Reading an antibody interface with a DUF739 family protein

The target is a DUF739 family protein from an unclassified Turicibacter, and the sequence used may be a single domain of it. The binder is an antibody Fv, made of a heavy and a light variable domain.

Target sequence: MNKNKLKGKIVECGFTYKKMANFLGVSETTFTAKINGKTKFSIDEAKELSSRLCLNEDEILKIFFDKKLAKTQ

Starting design: VH: QVQLQQSGAELVKPGASVKLSCKASGYTFTDYDIQWVKQRPGQGLEWIGEIDPEELVINYNQKFKGKATLTVDTSSSTAYMQLSSLTSEDSAVYYCANDKVAMDYWGQGTTLTVSS VL: DVVMTQTPLSLPVSLGDQASISCRSSQSDQPFPLALLIHWYLQKPGQSPKLLIYKGSKRASGVPDRFSGSGSGTDFTLKISRVEAEDLGVYFCSQEHGSDVTFGGGTKLEIK

The two are predicted to dock like this:
Amino acid sequence: MNKNKLKGKIVECGFTYKKMANFLGVSETTFTAKINGKTKFSIDEAKELSSRLCLNEDEILKIFFDKKLAKTQ
Amino acid sequence: QVQLQQSGAELVKPGASVKLSCKASGYTFTDYDIQWVKQRPGQGLEWIGEIDPEELVINYNQKFKGKATLTVDTSSSTAYMQLSSLTSEDSAVYYCANDKVAMDYWGQGTTLTVSS
Amino acid sequence: DVVMTQTPLSLPVSLGDQASISCRSSQSDQPFPLALLIHWYLQKPGQSPKLLIYKGSKRASGVPDRFSGSGSGTDFTLKISRVEAEDLGVYFCSQEHGSDVTFGGGTKLEIK
């Protein structure tokens, strides 16, 4: 997960981490751990984020489907 | 028991400004954004903007930038919307709503009439 | 800008009928499900709007199960399986787009 691109999209859309946590139905502490890469977003959470942030296909791939995942397969 | 109590009806002259209020109760005011919506008589709903009452992040519909100004007073759990340079096109009912999963709870609306 | 097109504008029904209201988003070609951004509201005569359905299909608290939401792509539907007198009013869909919100033009559900 490319956390800097994800953080950039959140700011660009005018959202706070509190608002993003509310969208996902998690605590702000839980969201902060996920956005900092300490825990993972689920597939359903990634879908919610993609919808809320209006991500195009390229942005989804760059944020959630990085080169590290492809190399380990 | 979530309630959003809006200020009473306003009758104002063109060119004036007005400040509408929305007092929240029954939940922690800083937990959710306050949304503002316009409805002209016999017409649909039009989103004006939202304010995060904790971090003071404000997002406006581009159409209402320069018309509407959103503020909050967290000590009184009250959101405000100021409308400036009023014209007859601003005559409408204005709603506030909180934003938990969508616009979950709405105030009763404030009727604004702009008349010469 | 996102445009939400509601049809029909007016929907006359008899009590006990099924009613179906459509909403179409102008935001095509998205790799994410738009349904997560679609909500439905009812405004009864003389009242403020109330949330009925959120995220395309989830009923808000206290909303009877005769209300259902569905849809995919850009086309979304609100169904009422058996219309009751308390269901009369104007129905609005909405879509979120970033921080913005766009409402449909409304559908008036009324008695024949």

All structures and outcomes here come from computation, and none has been checked by experiment. Binder residues carry H: for the heavy chain or L: for the light chain, and target residues have no prefix. Numbering is sequential along each chain and follows no antibody convention.

In the starting design, the heavy chain faces the target's helix bearing Lys18, Lys19 and Asn22, along with the loop before it. H:Asp52 and H:Glu54 form salt bridges with Lys18, while H:Asp33, H:Glu50 and H:Asp99 do so with Lys19. The light chain lays CDR-L1 along the helix bearing Glu48, Ser51 and Arg52, and over the loop from Cys54 to Asn56. L:Lys55 pairs with Glu48, and L:Glu96 with Arg52. Each mutant is made from the best design so far, called the current lead, and is compared with it.

L:Gly98, in CDR-L3, only grazes Phe15, Arg52 and Cys54. What happens when L:G98E gives it an acidic side chain?

Prediction: The mutant comes out behind, and the model cannot place it reliably on the target. A glutamate near an arginine looks attractive, but this spot may lack room for it, or the loop may need glycine's backbone freedom.

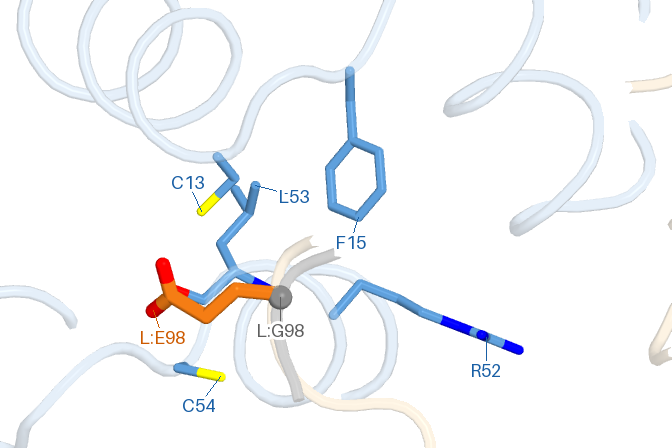
L:G98E laid onto the earlier design's pose near Phe15, Arg52 and Cys54, with the old side chain gray, the new one orange and target residues blue. In every panel, a dashed line is a polar contact in that particular model; only those that persist from model to model count as bonds in the text.

H:Asp33, in CDR-H1, rests against Lys19 and forms a salt bridge with it. How does the small, neutral replacement H:D33S fare?

Prediction: It falls behind the current lead, with no dependable binding arrangement. Serine cannot offset the lysine's charge, which suggests that this aspartate matters even with other acids nearby.

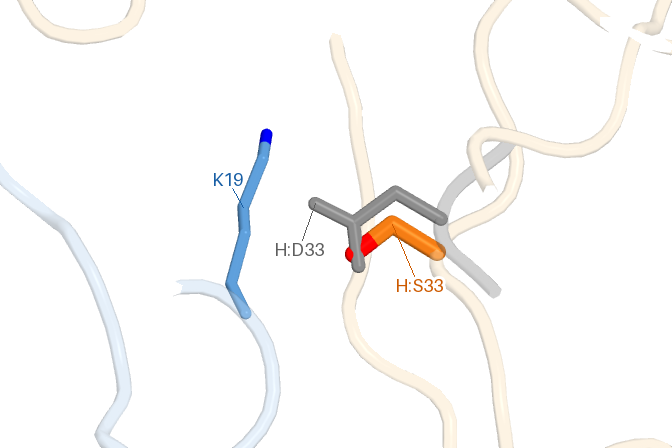
H:D33S beside the target's Lys19.

L:Glu96, in CDR-L3, forms a salt bridge with Arg52. What follows from L:E96D, which keeps the charge on a shorter side chain?

Prediction: The starting design stays ahead, and the mutant's position on the target is uncertain. Aspartate may hold its charge where Arg52 cannot compensate for it well, though there are no reliable contacts to confirm this.

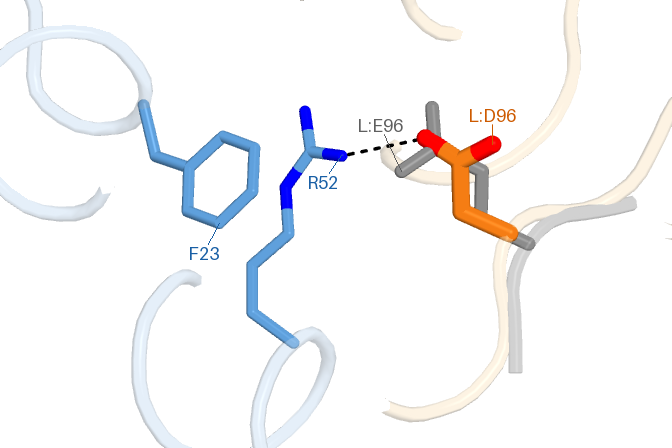
L:E96D with the target's Phe23 and Arg52.

L:Leu36, in CDR-L1, lies against Glu48 and Ser51. What does a proline do here, in L:L36P?

Prediction: This mutant comes out far ahead and becomes the current lead. L:Pro36 keeps the contact with Glu48, gives up the packing against Ser51 and makes a backbone hydrogen bond to Arg52. Proline restricts the backbone, so it plausibly holds the loop in a shape that suits this helix.

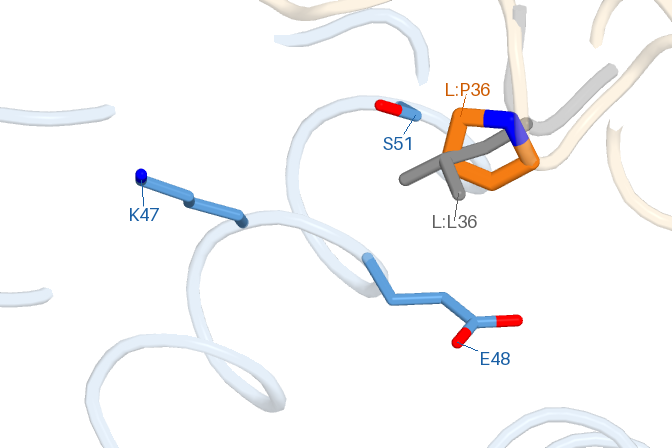
L:L36P next to the target's Lys47, Glu48 and Ser51.

H:Asp52, in CDR-H2, has a hydrogen bond to Thr16 and a salt bridge with Lys18. How does the nonpolar replacement H:D52M compare?

Prediction: It ends up behind. Methionine settles against Phe15 and Thr16, but both polar interactions disappear, and L:Pro36 loses its contact with Glu48. The added nonpolar contact apparently does not repay the loss of a partner for Lys18.

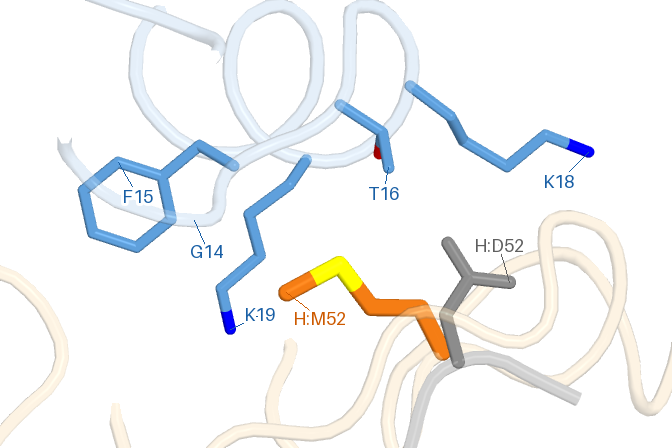
H:D52M among the target's Phe15, Thr16, Lys18 and Lys19.

L:Pro33, in CDR-L1, makes a backbone hydrogen bond to Ser51. What is the effect of L:P33D?

Prediction: The two designs come out about level, so the current lead stays. Aspartate preserves the bond to Ser51, while L:Ser99 loses a contact with Phe15. Because the bond uses the backbone, it seems not to require the proline ring.

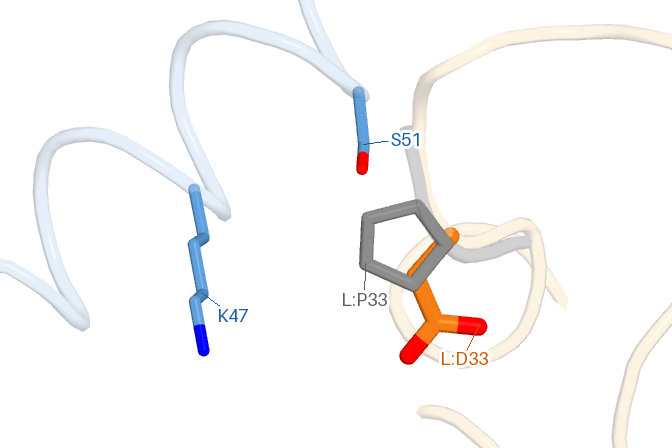
L:P33D near the target's Lys47 and Ser51.

L:His97, in CDR-L3, sits against Cys54. Where does the longer, positively charged side chain of L:H97R leave the design?

Prediction: It finishes roughly even and is not carried forward. Arginine only brushes Cys54. Elsewhere, H:Asn59 gains packing against Gly14 and L:Ser99 loses it against Phe15. The histidine's contact probably contributes little.

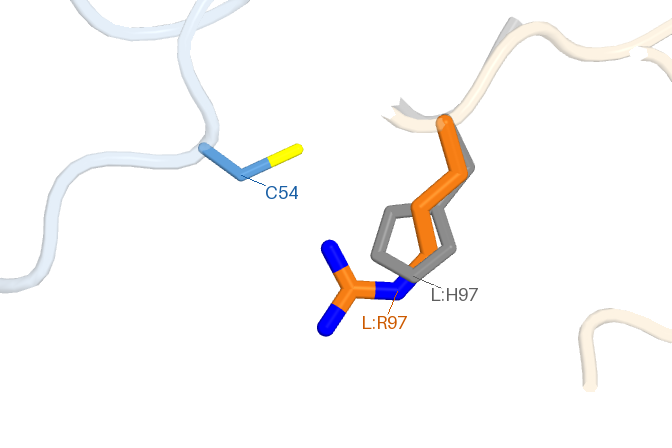
L:H97R beside the target's Cys54.

L:Phe32, in CDR-L1, covers Ser50, Ser51, Cys54 and Leu55. What happens with another hydrophobic residue, in L:F32I?

Prediction: The mutant trails the current lead. Isoleucine still meets the serines but no longer packs against Cys54 or Leu55. The broad ring probably spans the helix end and the adjoining loop in a way that a smaller, branched side chain cannot.

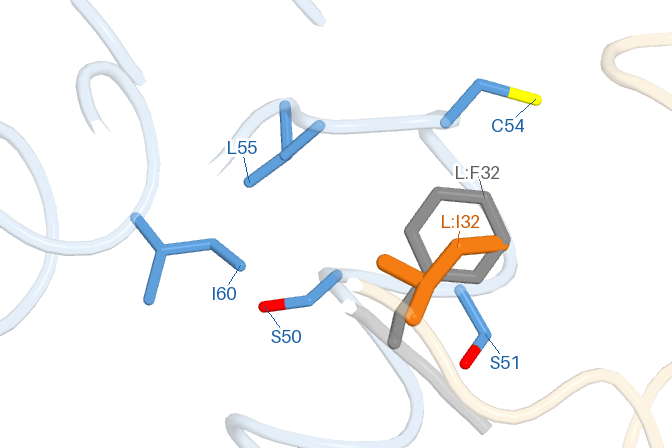
L:F32I with the target's Ser50, Ser51, Cys54, Leu55 and Ile60.

L:Leu37, also in CDR-L1, fits against Ser51 and Arg52. How does the aromatic replacement L:L37F do?

Prediction: It comes out far behind, and the model finds no trustworthy placement for it. A likely explanation is that the larger, rigid ring does not fit the space that leucine fills against the helix.

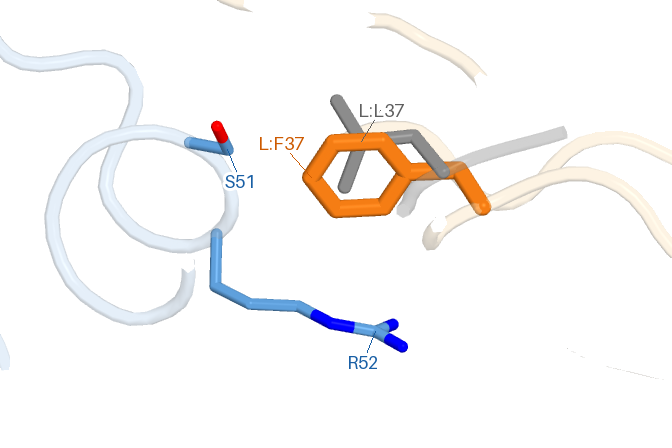
L:L37F by the target's Ser51 and Arg52.

L:Glu96 still has its salt bridge with Arg52. What if L:E96A cuts the side chain back to a methyl group?

Prediction: The mutant moves ahead and becomes the current lead, keeping L:Pro36. Alanine itself hardly contacts Arg52, but its surroundings rearrange. L:Gly98 gains a backbone hydrogen bond to Arg52 as L:Pro36 loses its own. L:Pro36 now meets Ser51 and L:Lys55 meets Phe23, while H:Asp33 loses its packing against Lys19 and H:Val57 against Thr16.

Since aspartate fares worse than glutamate and alanine better, an acid here may cost more to accommodate than its salt bridge returns. A small neutral residue may let Arg52 settle against the CDR-L3 backbone.

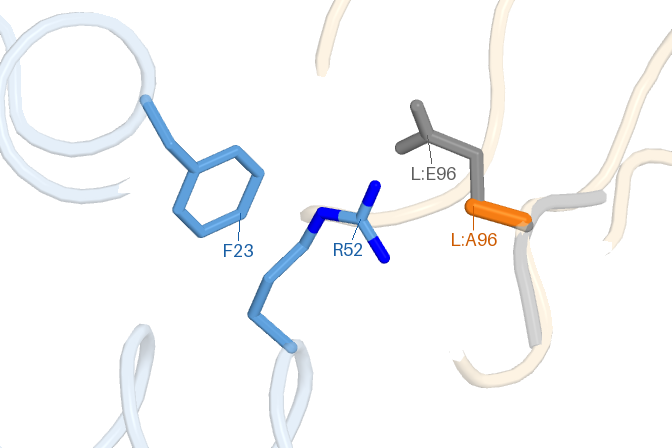
L:E96A with the target's Phe23 and Arg52.

H:Lys100, in CDR-H3, makes only glancing contact with Asn22 and Phe23. What comes of reversing its charge with H:K100E?

Prediction: The design drops far behind. Glutamate just skims Asn22, and the contacts do not explain so large a loss. One possibility is that another negative charge disturbs an already acidic set of loops.

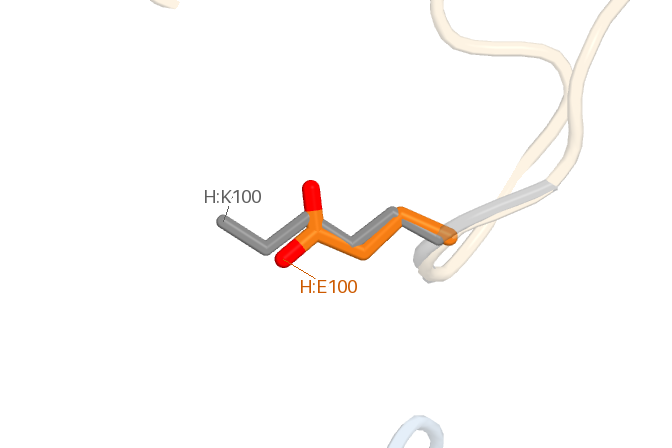
H:K100E, with no target residue close enough to be drawn.

L:Phe32 continues to cover Ser50, Ser51, Cys54 and Leu55. How does L:F32P compare with the current lead?

Prediction: It lands far behind. Proline has no lasting contact with the target, and its neighbor L:Pro31 loses Asn56, Glu57 and Ile60, although H:Val57 regains Thr16. Taken with the isoleucine result, this suggests that the ring anchors this stretch of CDR-L1. Proline may also bend the loop away.

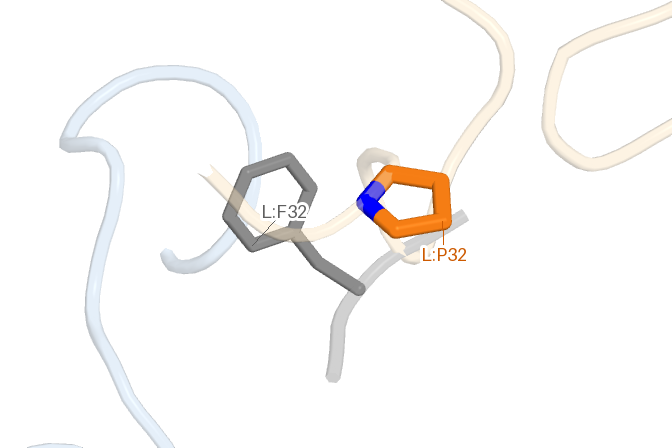
L:F32P, with the old binder laid onto the new pose and no target residue close enough to be drawn.

H:Asp99, in CDR-H3, forms a salt bridge with Lys19. What does lengthening it by one carbon do, in H:D99E?

Prediction: This mutant comes out ahead and takes over as the current lead, retaining L:Pro36 and L:Ala96. H:Glu99 forms salt bridges with both Lys19 and Arg52, and L:Leu37 gains contact with Phe23. The extra reach probably lets the acid serve both target helices, including the arginine that L:Glu96 used to pair with.

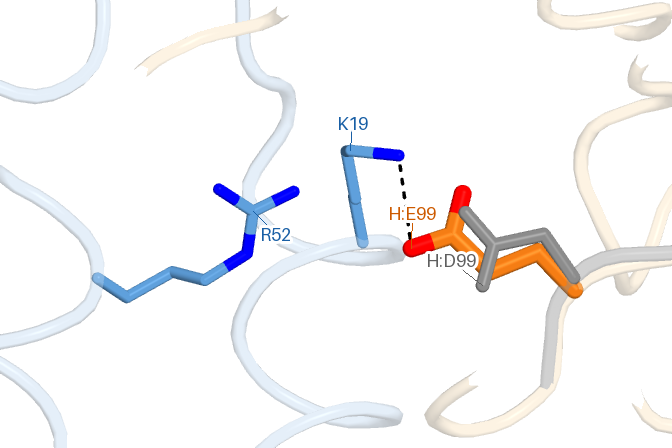
H:D99E with the target's Lys19 and Arg52.

H:Glu54, in CDR-H2, pairs with Lys18. What is the result of putting an aromatic ring there with H:E54Y?

Prediction: The mutant is left far behind. Tyrosine makes only faint contact with Lys18. H:Glu99 loses Arg52, L:Pro36 loses Ser51 and L:Leu37 loses Phe23. There are gains, as H:Asp33 packs against Lys19, H:Val57 meets Gly14 and L:Pro36 bonds to Arg52 again, but they do not compensate. Losing the charge pair with Lys18 seems to shift the whole interface.

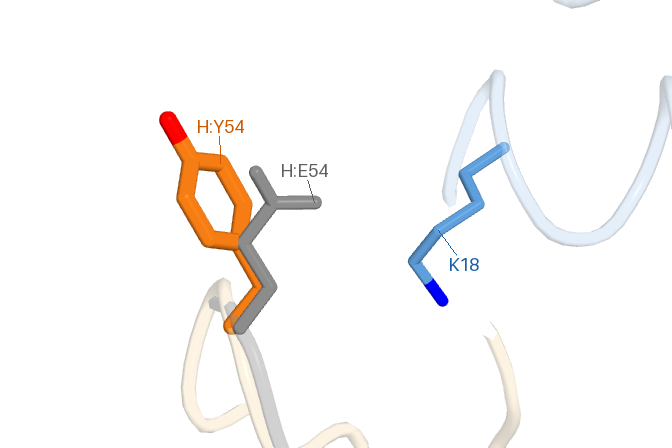
H:E54Y beside the target's Lys18.

L:Pro33 still holds Ser51 through a backbone hydrogen bond. How does a bulky side chain fare there, in L:P33W?

Prediction: It comes out far behind. Tryptophan leans on Lys47 and Ile60, L:Gln30 bonds to the backbone of Leu55, and H:Glu99 touches Phe23. However, the bond to Ser51 is gone, L:Phe32 leaves Ser50 and Ser51, and H:Glu99 loses Arg52. The large ring probably finds its own contacts by pulling the loop out of position.

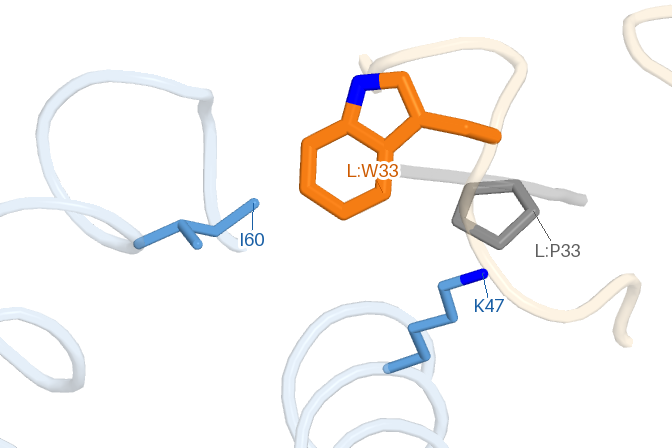
L:P33W near the target's Lys47 and Ile60, with the old binder laid onto the new pose.

What happens if the same proline, with its backbone bond to Ser51, gives way to the smallest residue in L:P33G?

Prediction: The current lead stays far ahead. Glycine keeps no stable contact, L:Phe32 again leaves the serines, and H:Glu99 trades its bridge to Arg52 for contact with Phe23. H:Val57 meets Thr16, and H:Glu55 comes near the like-charged Glu28. Glycine may make the loop too flexible. Across aspartate, tryptophan and glycine, the outcome follows whether the bond to Ser51 and the seating of L:Phe32 survive.

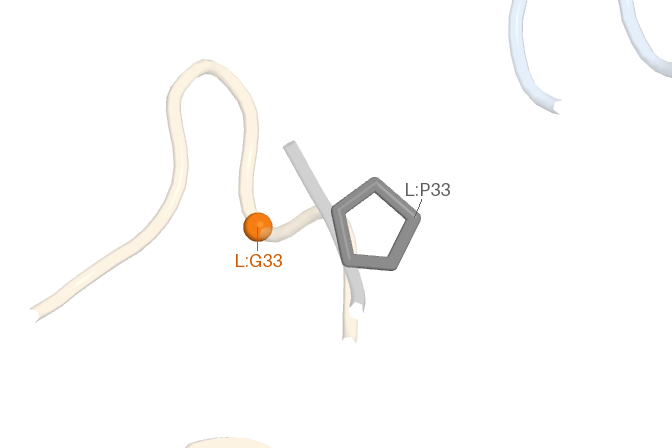
L:P33G, with the old binder laid onto the new pose and no target residue close enough to be drawn.

H:Asp33 retains its salt bridge with Lys19 in the current lead. What does H:D33P do?

Prediction: It puts the design far behind. Proline scarcely reaches Lys19, H:Asp52 loses its bridge to Lys18, H:Glu99 loses Arg52, and L:Leu37 leaves Phe23. Both serine and proline remove the charge and both fall behind, which points to a need for an acid here. Proline may additionally distort CDR-H1.

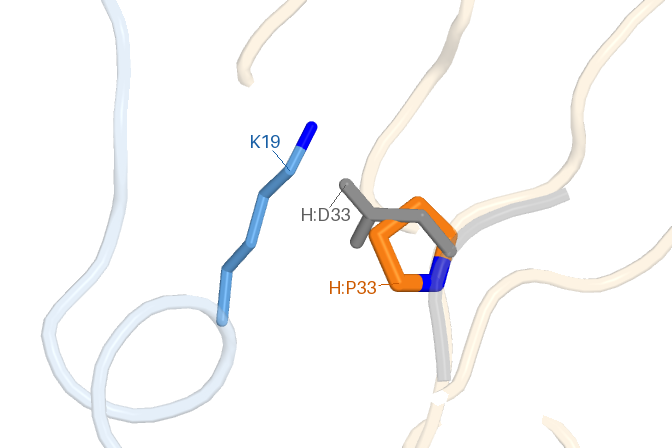
H:D33P beside the target's Lys19.

H:Tyr32, in CDR-H1, rests against Asn22. What follows when H:Y32G removes its side chain?

Prediction: The mutant comes out about level, and the current lead is kept. Glycine has little contact with Asn22, H:Val57 meets Thr16, H:Glu55 approaches Glu28, and H:Glu99 loses its bridge to Arg52. The tyrosine ring seems dispensable, and the loss of that bridge alone probably does not explain the large setbacks in other mutants.

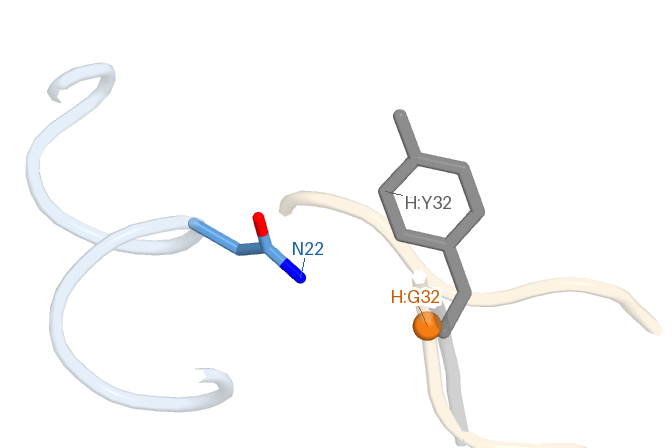
H:Y32G beside the target's Asn22.

The best design overall is L:L36P+L:E96A+H:D99E. It comes out far ahead of the starting design in the prediction, and its interface is modelled with confidence.

Final design: VH: QVQLQQSGAELVKPGASVKLSCKASGYTFTDYDIQWVKQRPGQGLEWIGEIDPEELVINYNQKFKGKATLTVDTSSSTAYMQLSSLTSEDSAVYYCANEKVAMDYWGQGTTLTVSS VL: DVVMTQTPLSLPVSLGDQASISCRSSQSDQPFPLAPLIHWYLQKPGQSPKLLIYKGSKRASGVPDRFSGSGSGTDFTLKISRVEAEDLGVYFCSQAHGSDVTFGGGTKLEIK

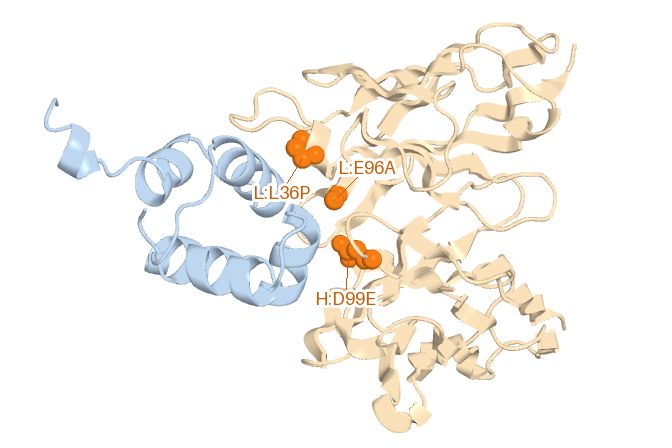
The whole final complex, with the target pale blue, the binder pale orange and the side chains that differ from the start as orange spheres.

For this target, the predictions favor an acidic heavy-chain surface around Lys18 and Lys19. That means keeping H:Asp33, H:Asp52 and H:Glu54, with the longer H:Glu99 reaching both Lys19 and Arg52. H:Glu50 also pairs with Lys19, though no mutant tests it. On the light chain, they favor a closely fitted CDR-L1, with an aromatic ring at L:Phe32, a backbone bond to Ser51 from L:Pro33, proline at L:Pro36 and an aliphatic side chain at L:Leu37. Near Arg52, the small L:Ala96 and L:Gly98 are preferred to acids. H:Tyr32 and L:His97 each tolerate the replacement tried.

The predictions argue against neutralizing the tested acids that hold the lysines, reversing the charge of H:Lys100, shrinking L:Phe32, enlarging L:Leu37, or putting tryptophan or glycine in place of L:Pro33. Negative charge appears to help only where it is well placed, and new contacts appear to be worth little when they unseat the rest of a loop.